A tyrosine in a loop of the target, touched by both CDR1 and CDR3 of the starting nanobody, marks this binding site. The target is Activator of HSP90 ATPase from Chryseobacterium, possibly a single domain of it. Every structure here, and every gain, loss or tie, is computed rather than measured.

Target sequence: MEPITIKITILEPLQKVWDYFYHPKHIMKWNFATPNWHCPKASIDFRVGGHFNYRMECRDKSYGYDFAGTIEEIREKEYVRTKLTDGRTVEVFFNELDPEMTEIVQIFEPEHKYSREMQRMAWYAILDRFHKHVENAK

Starting nanobody: EVQLQASGGGLVQAGGSLRLSCAASRSIYDYDAVGWYRQAPGKQRELVASITSDGSTKYPDSVKGRFAISRDNAENTVYLQMNSLKPEDTAVYYCNTKSKFMETFWGQGTQVTVSS

Predicted structure:
């Protein structure tokens, strides 16, 4: 299925954006699309071949799932490729537009079960929550 | 988009049983879970049962052993069997779907009144 591309510009230095995107205590604060959900647990072994698992749950405990996979490639502060447990590929590019401005481009393979537009909106909502989290941090 | 409608409520004596139905508007969505909720006047809405697409169920302690959730995929319907009903089970009962990407829609509920 054709990948979906989303992107966002963040008014923060590349180093901070990179660090916040892959740190479990930050991931737990931004990695959900709507207020009805949360990410109560996150782990990541940040190296090629490392495994990650972000637990996603409805706040009322009625449903949850693991967003998990393996890191296939890392180019420091430039690019990360992961393979999800269902075989889908996710790529994340980090572009320094200037010393205080970073662009993230995220390219992911969509699931067949859900509409492309719903997935684009949900993945973008998560990316936008990351954007706000990183800009609101001291 | 899936819409869920709750029905089957009514007046029942304490100790009695009632079966609620939650019908899906479309079968083309593969929702990940369905939840049954209730809300009494002045109280917050609370989960009373959930069932996943693979058949796993959850219940809070207040109804465990008395309520049973089930699916009938042929009729696109989820049921809530309520046994050994108590006056404190009196509430409006609602159902909804859960999915990674779908918003929850709350339709009209069905009133259950348990008399002593």
């Amino acid at each position: 299925m054709e990948p979906i591309t989303i992107k966002i510009t963040i008014l923060e230095p590349l180093q901070k954006v990179w660090d916040y995107f892959y740190h479990p205590k930050h991931i737990m604060k931004w990695n959900f699309a709507t207020p009805n959900w949360h990410c109560p647990k996150a782990s990541i072994d940040f190296r090629v071949g490392g495994h990650f698992n972000y637990r996603m749950e409805c706040r009322d405990k009625s449903y949850g799932y693991d967003f998990a996979g393996t890191i296939e490639e890392i180019r420091e502060k430039e690019y990360v490729r992961t393979k999800l447990t269902d075989g889908r590929t996710v790529e994340v590019f980090f572009n320094e537009l200037d010393p205080e401005m970073t662009e993230i481009v995220q390219i992911f393979e969509p699931e067949h079960k859900y509409s492309r537009e719903m997935q684009r909106m949900a993945w973008y909502a998560i990316l936008d929550r990351f954007h706000k989290h990183v800009e609101n941090a001291k | 988009e899936v819409q869920l409608q709750a029905s089957g409520g009514g007046l029942v004596q304490a100790g009695g049983s009632l079966r609620l139905s939650c019908a899906a508007s479309r079968s083309i969505y593969d929702y990940d879970a369905v939840g049954w909720y209730r809300q009494a006047p002045g109280k917050q809405r609370e989960l009373v049962a959930s069932i996943t697409s693979d058949g796993s169920t959850k219940y809070p302690d207040s109804v465990k052993g008395r309520f049973a959730i089930s699916r009938d995929n042929a009729e696109n319907t989820v049921y809530l069997q309520m046994n050994s009903l108590k006056p404190e089970d009196t509430a409006v009962y609602y159902c909804n779907t859960k999915s990674k990407f779908m918003e929850t829609f709350w339709g009209q509920g069905t009133q259950v009144t348990v008399s002593s």

Numbering is sequential along each chain, with no antibody scheme. Each round is built on and compared with the reference, the best design so far.

## Round 1: position 30

The first substitution is aspartate 30 to serine in the binder's CDR1, where Asp30 rests against the target's Lys113. It is predicted to be harmless. Ser30 makes no lasting contact, suggesting that this one is dispensable. The starting design remains the reference.

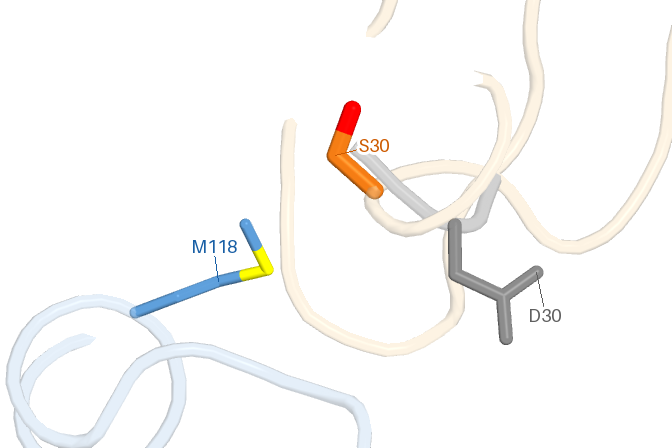
Aspartate 30 to serine near target Met118, with the old side chain gray, the new one orange and target residues blue, as in all close-ups. The close-ups each come from a single predicted structure, whose polar contacts are dashed; the text follows the consensus of the predictions, so the two can differ.

## Round 2: positions 33 and 101

Alanine 33 to histidine is paired with phenylalanine 101 to asparagine. Ala33 touches target Tyr63, while Phe101, in CDR3, lies against target Tyr114 and the helical Met118, Gln119 and Ala122. Predicted affinity is much lower, and no reliable pose emerges. Histidine may crowd Tyr63, or polar asparagine may suit the largely hydrophobic patch poorly. Both are discarded.

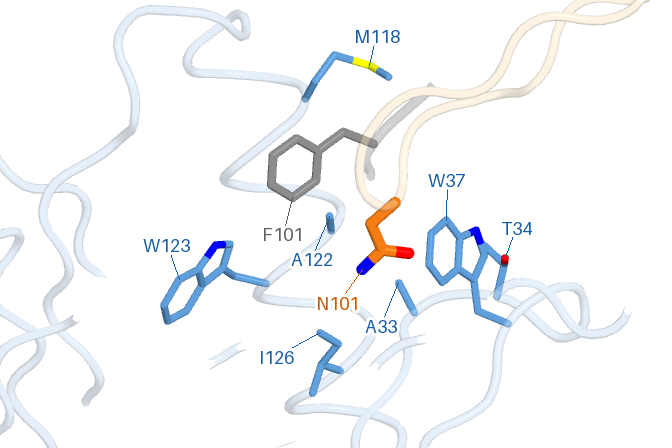
Phenylalanine 101 to asparagine, with target Trp37, Met118, Ala122 and Trp123.

## Round 3: positions 98 and 103

CDR3 receives lysine 98 to tyrosine and glutamate 103 to histidine. Lys98 forms a salt bridge with target Asp60 and touches Ser62; Glu103 grazes target Thr34. The variant is predicted to bind far worse and is dropped. Its pose is uncertain, but tyrosine cannot make the salt bridge and may be too bulky. Histidine could also contribute.

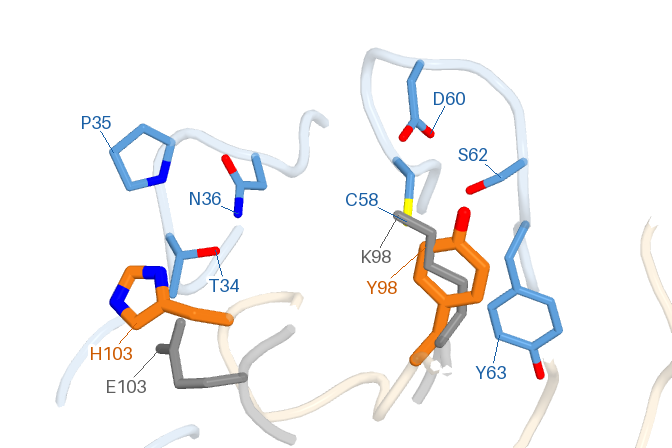
Lysine 98 to tyrosine and glutamate 103 to histidine, with target Thr34, Asp60 and Ser62.

## Round 4: positions 30 and 98

Aspartate 30 to threonine accompanies lysine 98 to phenylalanine, replacing the residues that meet target Lys113 and Asp60, respectively. The modelled interaction gets much weaker, with no dependable pose, and neither is kept. Since position 30 accepts serine, suspicion falls on the ring at 98.

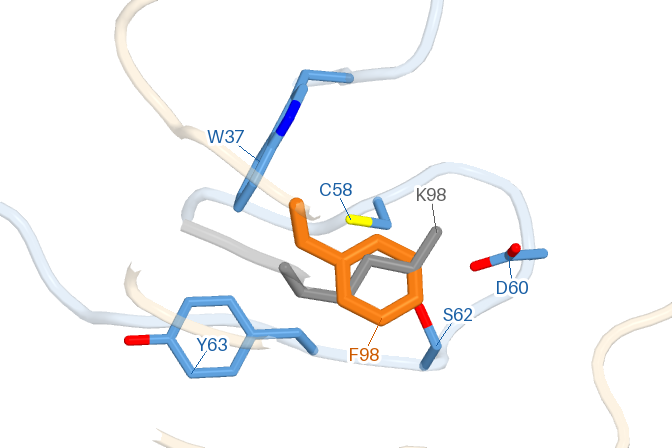
Lysine 98 to phenylalanine, with target Asp60, Ser62 and Tyr63.

## Round 5: position 102

Methionine 102 to glycine removes a CDR3 side chain that leans on target Met118. Predicted affinity is higher, and this design becomes the reference. Gly102 only brushes target Thr34, Asn36 and Trp37, and the binder's Lys98 stops packing against Ser62. The contacts do not explain the gain; perhaps glycine lets the loop settle more comfortably.

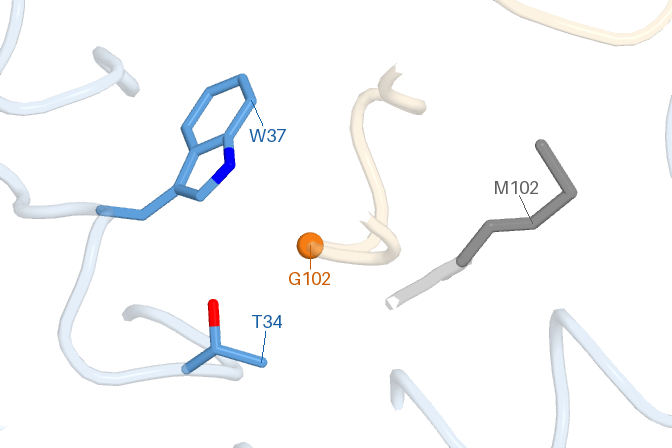
Methionine 102 to glycine, with target Thr34 and Trp37.

## Round 6: positions 29 and 32

CDR1 takes tyrosine 29 to histidine and aspartate 32 to asparagine. Tyr29 skims target Lys113. Asp32 forms a salt bridge with that lysine, hydrogen-bonds to Tyr114 and packs against Tyr63 and Tyr114. The pair is predicted to be very harmful and is rejected. His29 has no stable contact, and Asn32 retains only Tyr63. Losing the charge at 32 is the likelier cause, though it is not tested alone.

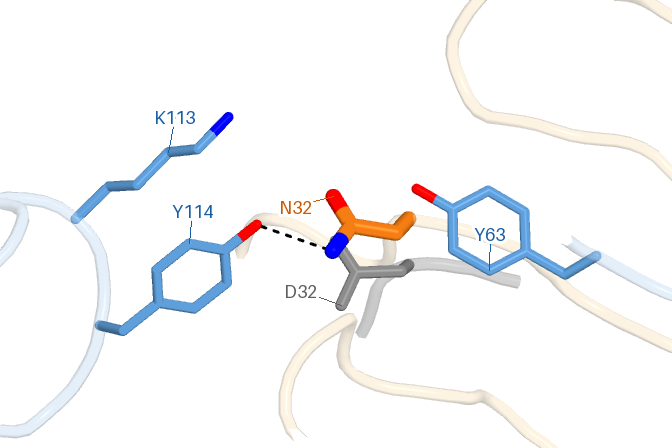
Aspartate 32 to asparagine, with target Tyr63, Lys113 and Tyr114.

## Round 7: positions 100 and 101

Lysine 100 to isoleucine comes with phenylalanine 101 to glutamine. Lys100 forms a salt bridge with target Glu111, lies against Tyr65 and Tyr114 near the like-charged Arg88, and makes a backbone hydrogen bond with Tyr65. Phe101 covers Tyr114 and the helical patch. Predicted affinity is far lower, no trustworthy pose is found, and the reference stands. Losing either the charge or the ring could be responsible.

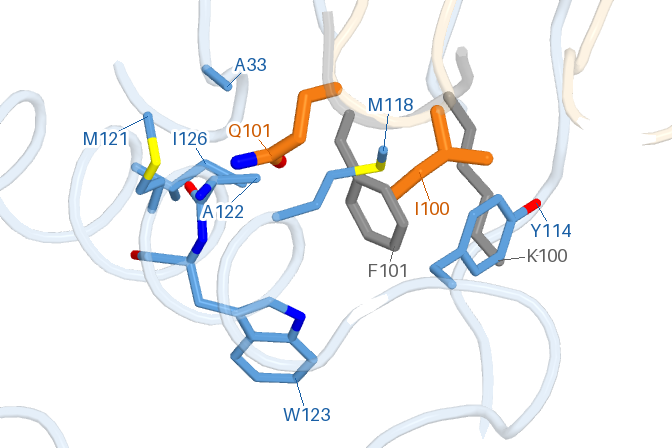
Lysine 100 to isoleucine and phenylalanine 101 to glutamine, with target Tyr114, Met118 and Ala122.

## Round 8: position 100

Lysine 100 to glutamate, made alone, reverses the charge between the target's Glu111 and Arg88. This design is predicted to bind much worse, lacks a convincing pose and is set aside. Glutamate might be expected to suit Arg88, but repulsion from Glu111 and poorer packing against the tyrosines probably matter more.

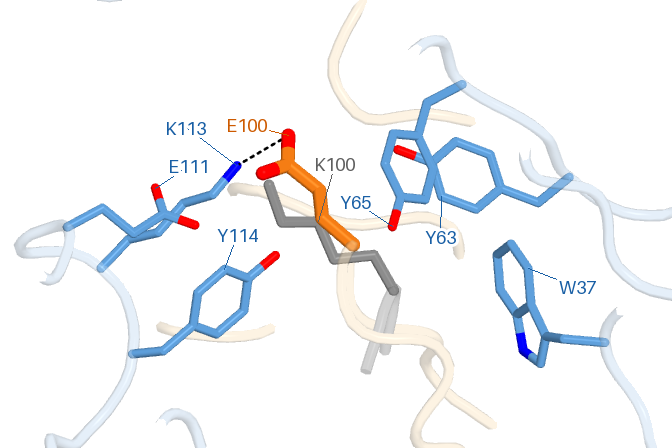
Lysine 100 to glutamate, with target Tyr65, Glu111 and Tyr114.

## Round 9: positions 50 and 102

Serine 50 to threonine joins glycine 102 to alanine. Ser50, in CDR2, packs against target Ser62 and hydrogen-bonds to its backbone; Gly102 lightly touches target Thr34, Asn36 and Trp37. The modelled interaction gets weaker, so both are dropped. Thr50 loses the hydrogen bond, and Ala102 just reaches Met118. Binder Lys98 and Glu103 gain packing on Tyr63 and Thr34, respectively, but apparently this does not offset the missing bond or a stiffer CDR3.

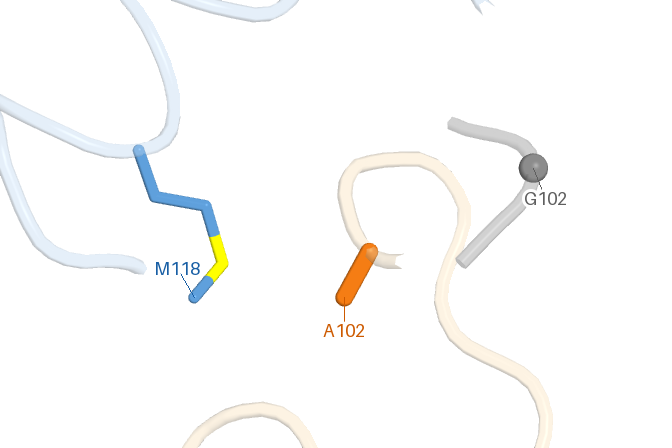
Glycine 102 to alanine, with target Met118.

## Round 10: position 98

Lysine 98 to glycine removes a side chain that, in the current reference, hydrogen-bonds to target Ser62. Predicted affinity is about the same, and the lysine stays. Gly98 makes no persistent contact, while the binder's Lys100 gains packing against target Trp37. The lysine thus seems optional here, hinting that bulk was the trouble with the earlier aromatic replacements.

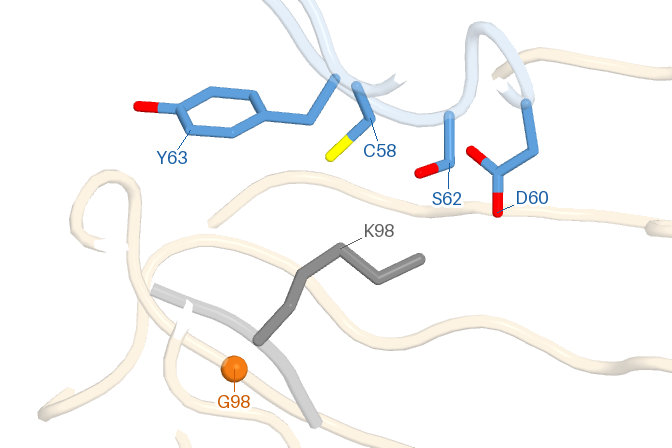
Lysine 98 to glycine, with target Asp60, Ser62 and Tyr63.

## Round 11: positions 29 and 99

The substitutions are tyrosine 29 to serine and serine 99 to asparagine. Tyr29 grazes target Lys113, and Ser99 grazes target Trp37 and Met118. Together they are predicted to be helpful, giving a new reference. Ser29 still brushes Lys113, Asn99 adds a light touch on Tyr114, and the binder's Asp32 stops packing against that tyrosine. These small shifts give neither substitution a clear claim to the gain.

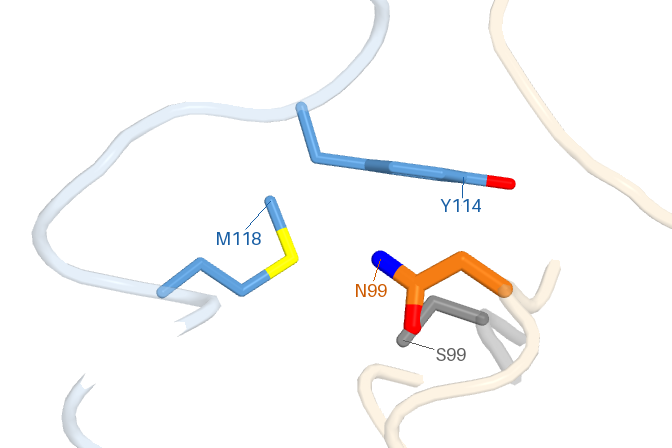
Serine 99 to asparagine, with target Tyr114 and Met118.

## Round 12: position 50

Serine 50 to methionine replaces the hydroxyl that bonds to the backbone of target Ser62. The modelled interaction gets far weaker, and serine is retained. Met50 hardly meets Ser62, although the binder's Lys58 gains a hydrogen bond to the backbone of target Lys61. As with threonine, a larger residue loses the Ser62 bond, suggesting that this spot needs a compact donor.

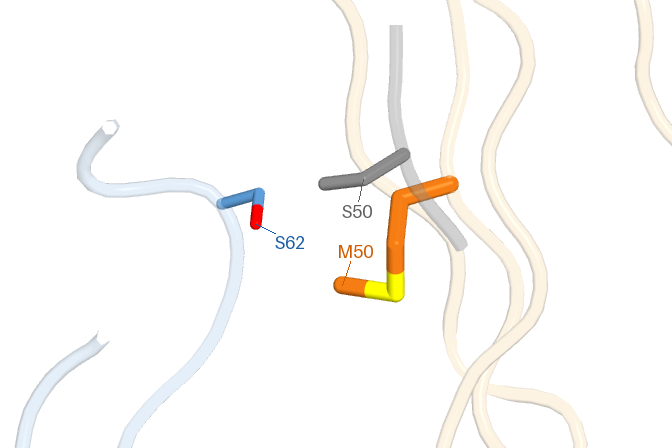
Serine 50 to methionine, with target Ser62.

## Round 13: positions 99 and 101

Asparagine 99 to glutamine is combined with phenylalanine 101 to leucine. Asn99 skims target Trp37, Tyr114 and Met118; Phe101 lies on Tyr114, Met118, Gln119 and Ala122. The variant is predicted to bind far worse and is discarded. Yet Leu101 keeps the same partners, Gln99 packs against Tyr114 and Met118, and binder Lys98 regains its salt bridge to Asp60. The contacts leave the loss unexplained; leucine may fill the patch less well, or glutamine may crowd it.

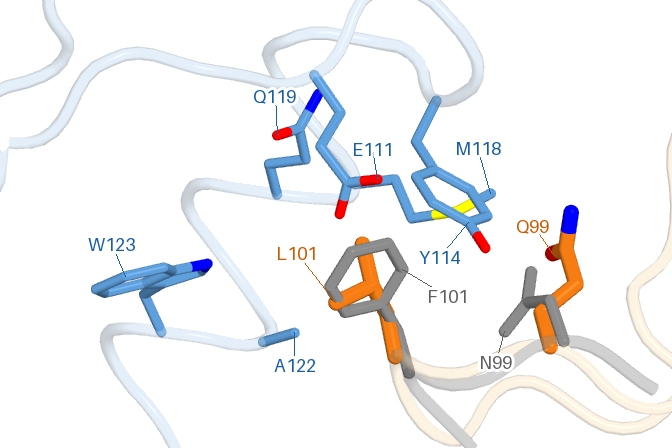
Asparagine 99 to glutamine and phenylalanine 101 to leucine, with target Tyr114, Met118, Gln119 and Ala122.

## Round 14: position 31

Tyrosine 31 to phenylalanine removes a hydroxyl from a CDR1 residue in glancing contact with target Lys113. It is predicted to be harmless but is not adopted. Phe31 makes the same light contact, so the hydroxyl appears to add little.

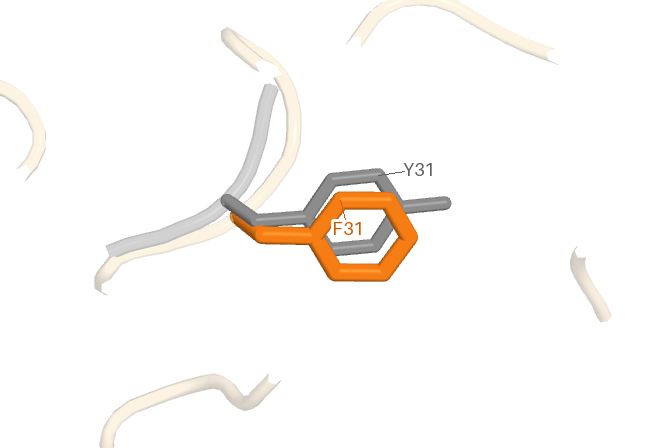
Tyrosine 31 to phenylalanine, with no target residue near enough to draw.

## Round 15: positions 52 and 104

Threonine 52 to serine is paired with threonine 104 to glutamate. Thr52, in CDR2, rests on target Tyr63, and Thr104 brushes target Asn36. Predicted affinity is higher, and the pair enters the reference. Both positions keep their partners, while binder Asp32 again packs against Tyr114 and Lys98 bridges to Asp60. The benefit may be indirect and cannot be assigned to either substitution.

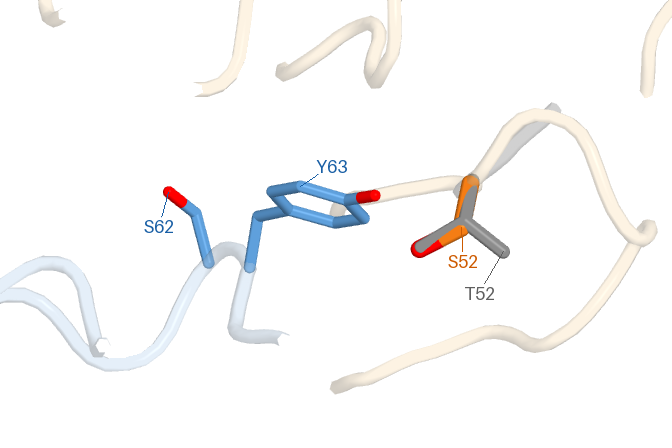
Threonine 52 to serine, with target Ser62 and Tyr63.

## Round 16: positions 31 and 53

Tyrosine 31 to phenylalanine returns with serine 53 to aspartate. Tyr31 grazes target Lys113, and Ser53, in CDR2, has no regular partner. The modelled interaction is essentially unchanged, so the reference stands. Phe31 keeps its light contact, and Asp53 forms a salt bridge with Lys113. The bridge may add little because the binder's Asp32 already pairs with that lysine.

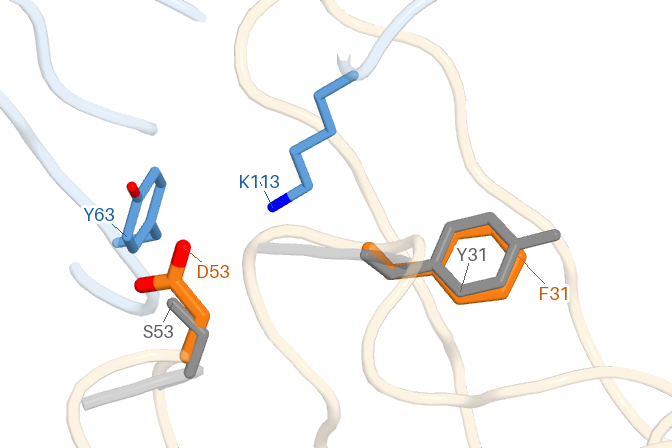
Tyrosine 31 to phenylalanine and serine 53 to aspartate, with target Tyr63 and Lys113.

## The final design

The best design comes from round 15 and carries Ser29, Ser52, Asn99, Gly102 and Glu104. It is predicted to bind far better than the starting nanobody, with a confidently modelled interface.

Final sequence: EVQLQASGGGLVQAGGSLRLSCAASRSISDYDAVGWYRQAPGKQRELVASISSDGSTKYPDSVKGRFAISRDNAENTVYLQMNSLKPEDTAVYYCNTKNKFGEEFWGQGTQVTVSS

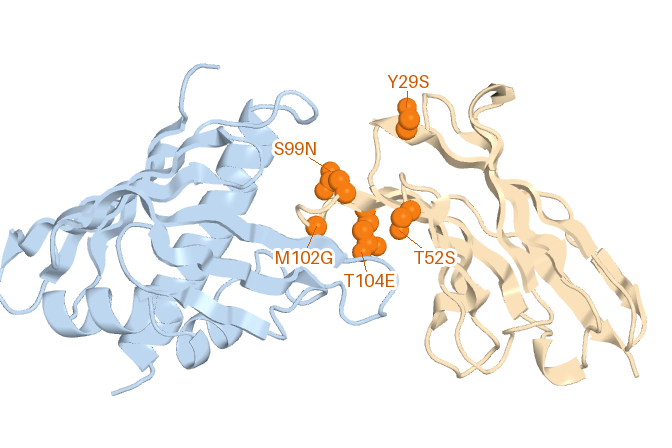
The final complex, with the target pale blue, the binder pale orange and side chains that differ from the start as orange spheres.

## What the target wants

The predictions favor binder Lys100, between the target's tyrosines and paired with Glu111, and small Ser50, bonded to the backbone of target Ser62. They also favor Asp32 facing target Lys113 and Tyr114, and aromatic Phe101 on the helical patch, although these two are changed only alongside other residues. Glycine is preferred at 102. Binder Tyr37 meeting Asp60 and Leu47 meeting Ser62 support the interface but are untested.

The predictions argue against a negative charge at 100, larger residues at 50 and, less certainly, rings at 98 or loss of the charge at 32 or the ring at 101. Positions 30 and 31 tolerate modest changes, and an extra salt bridge to target Lys113 brings no evident predicted gain.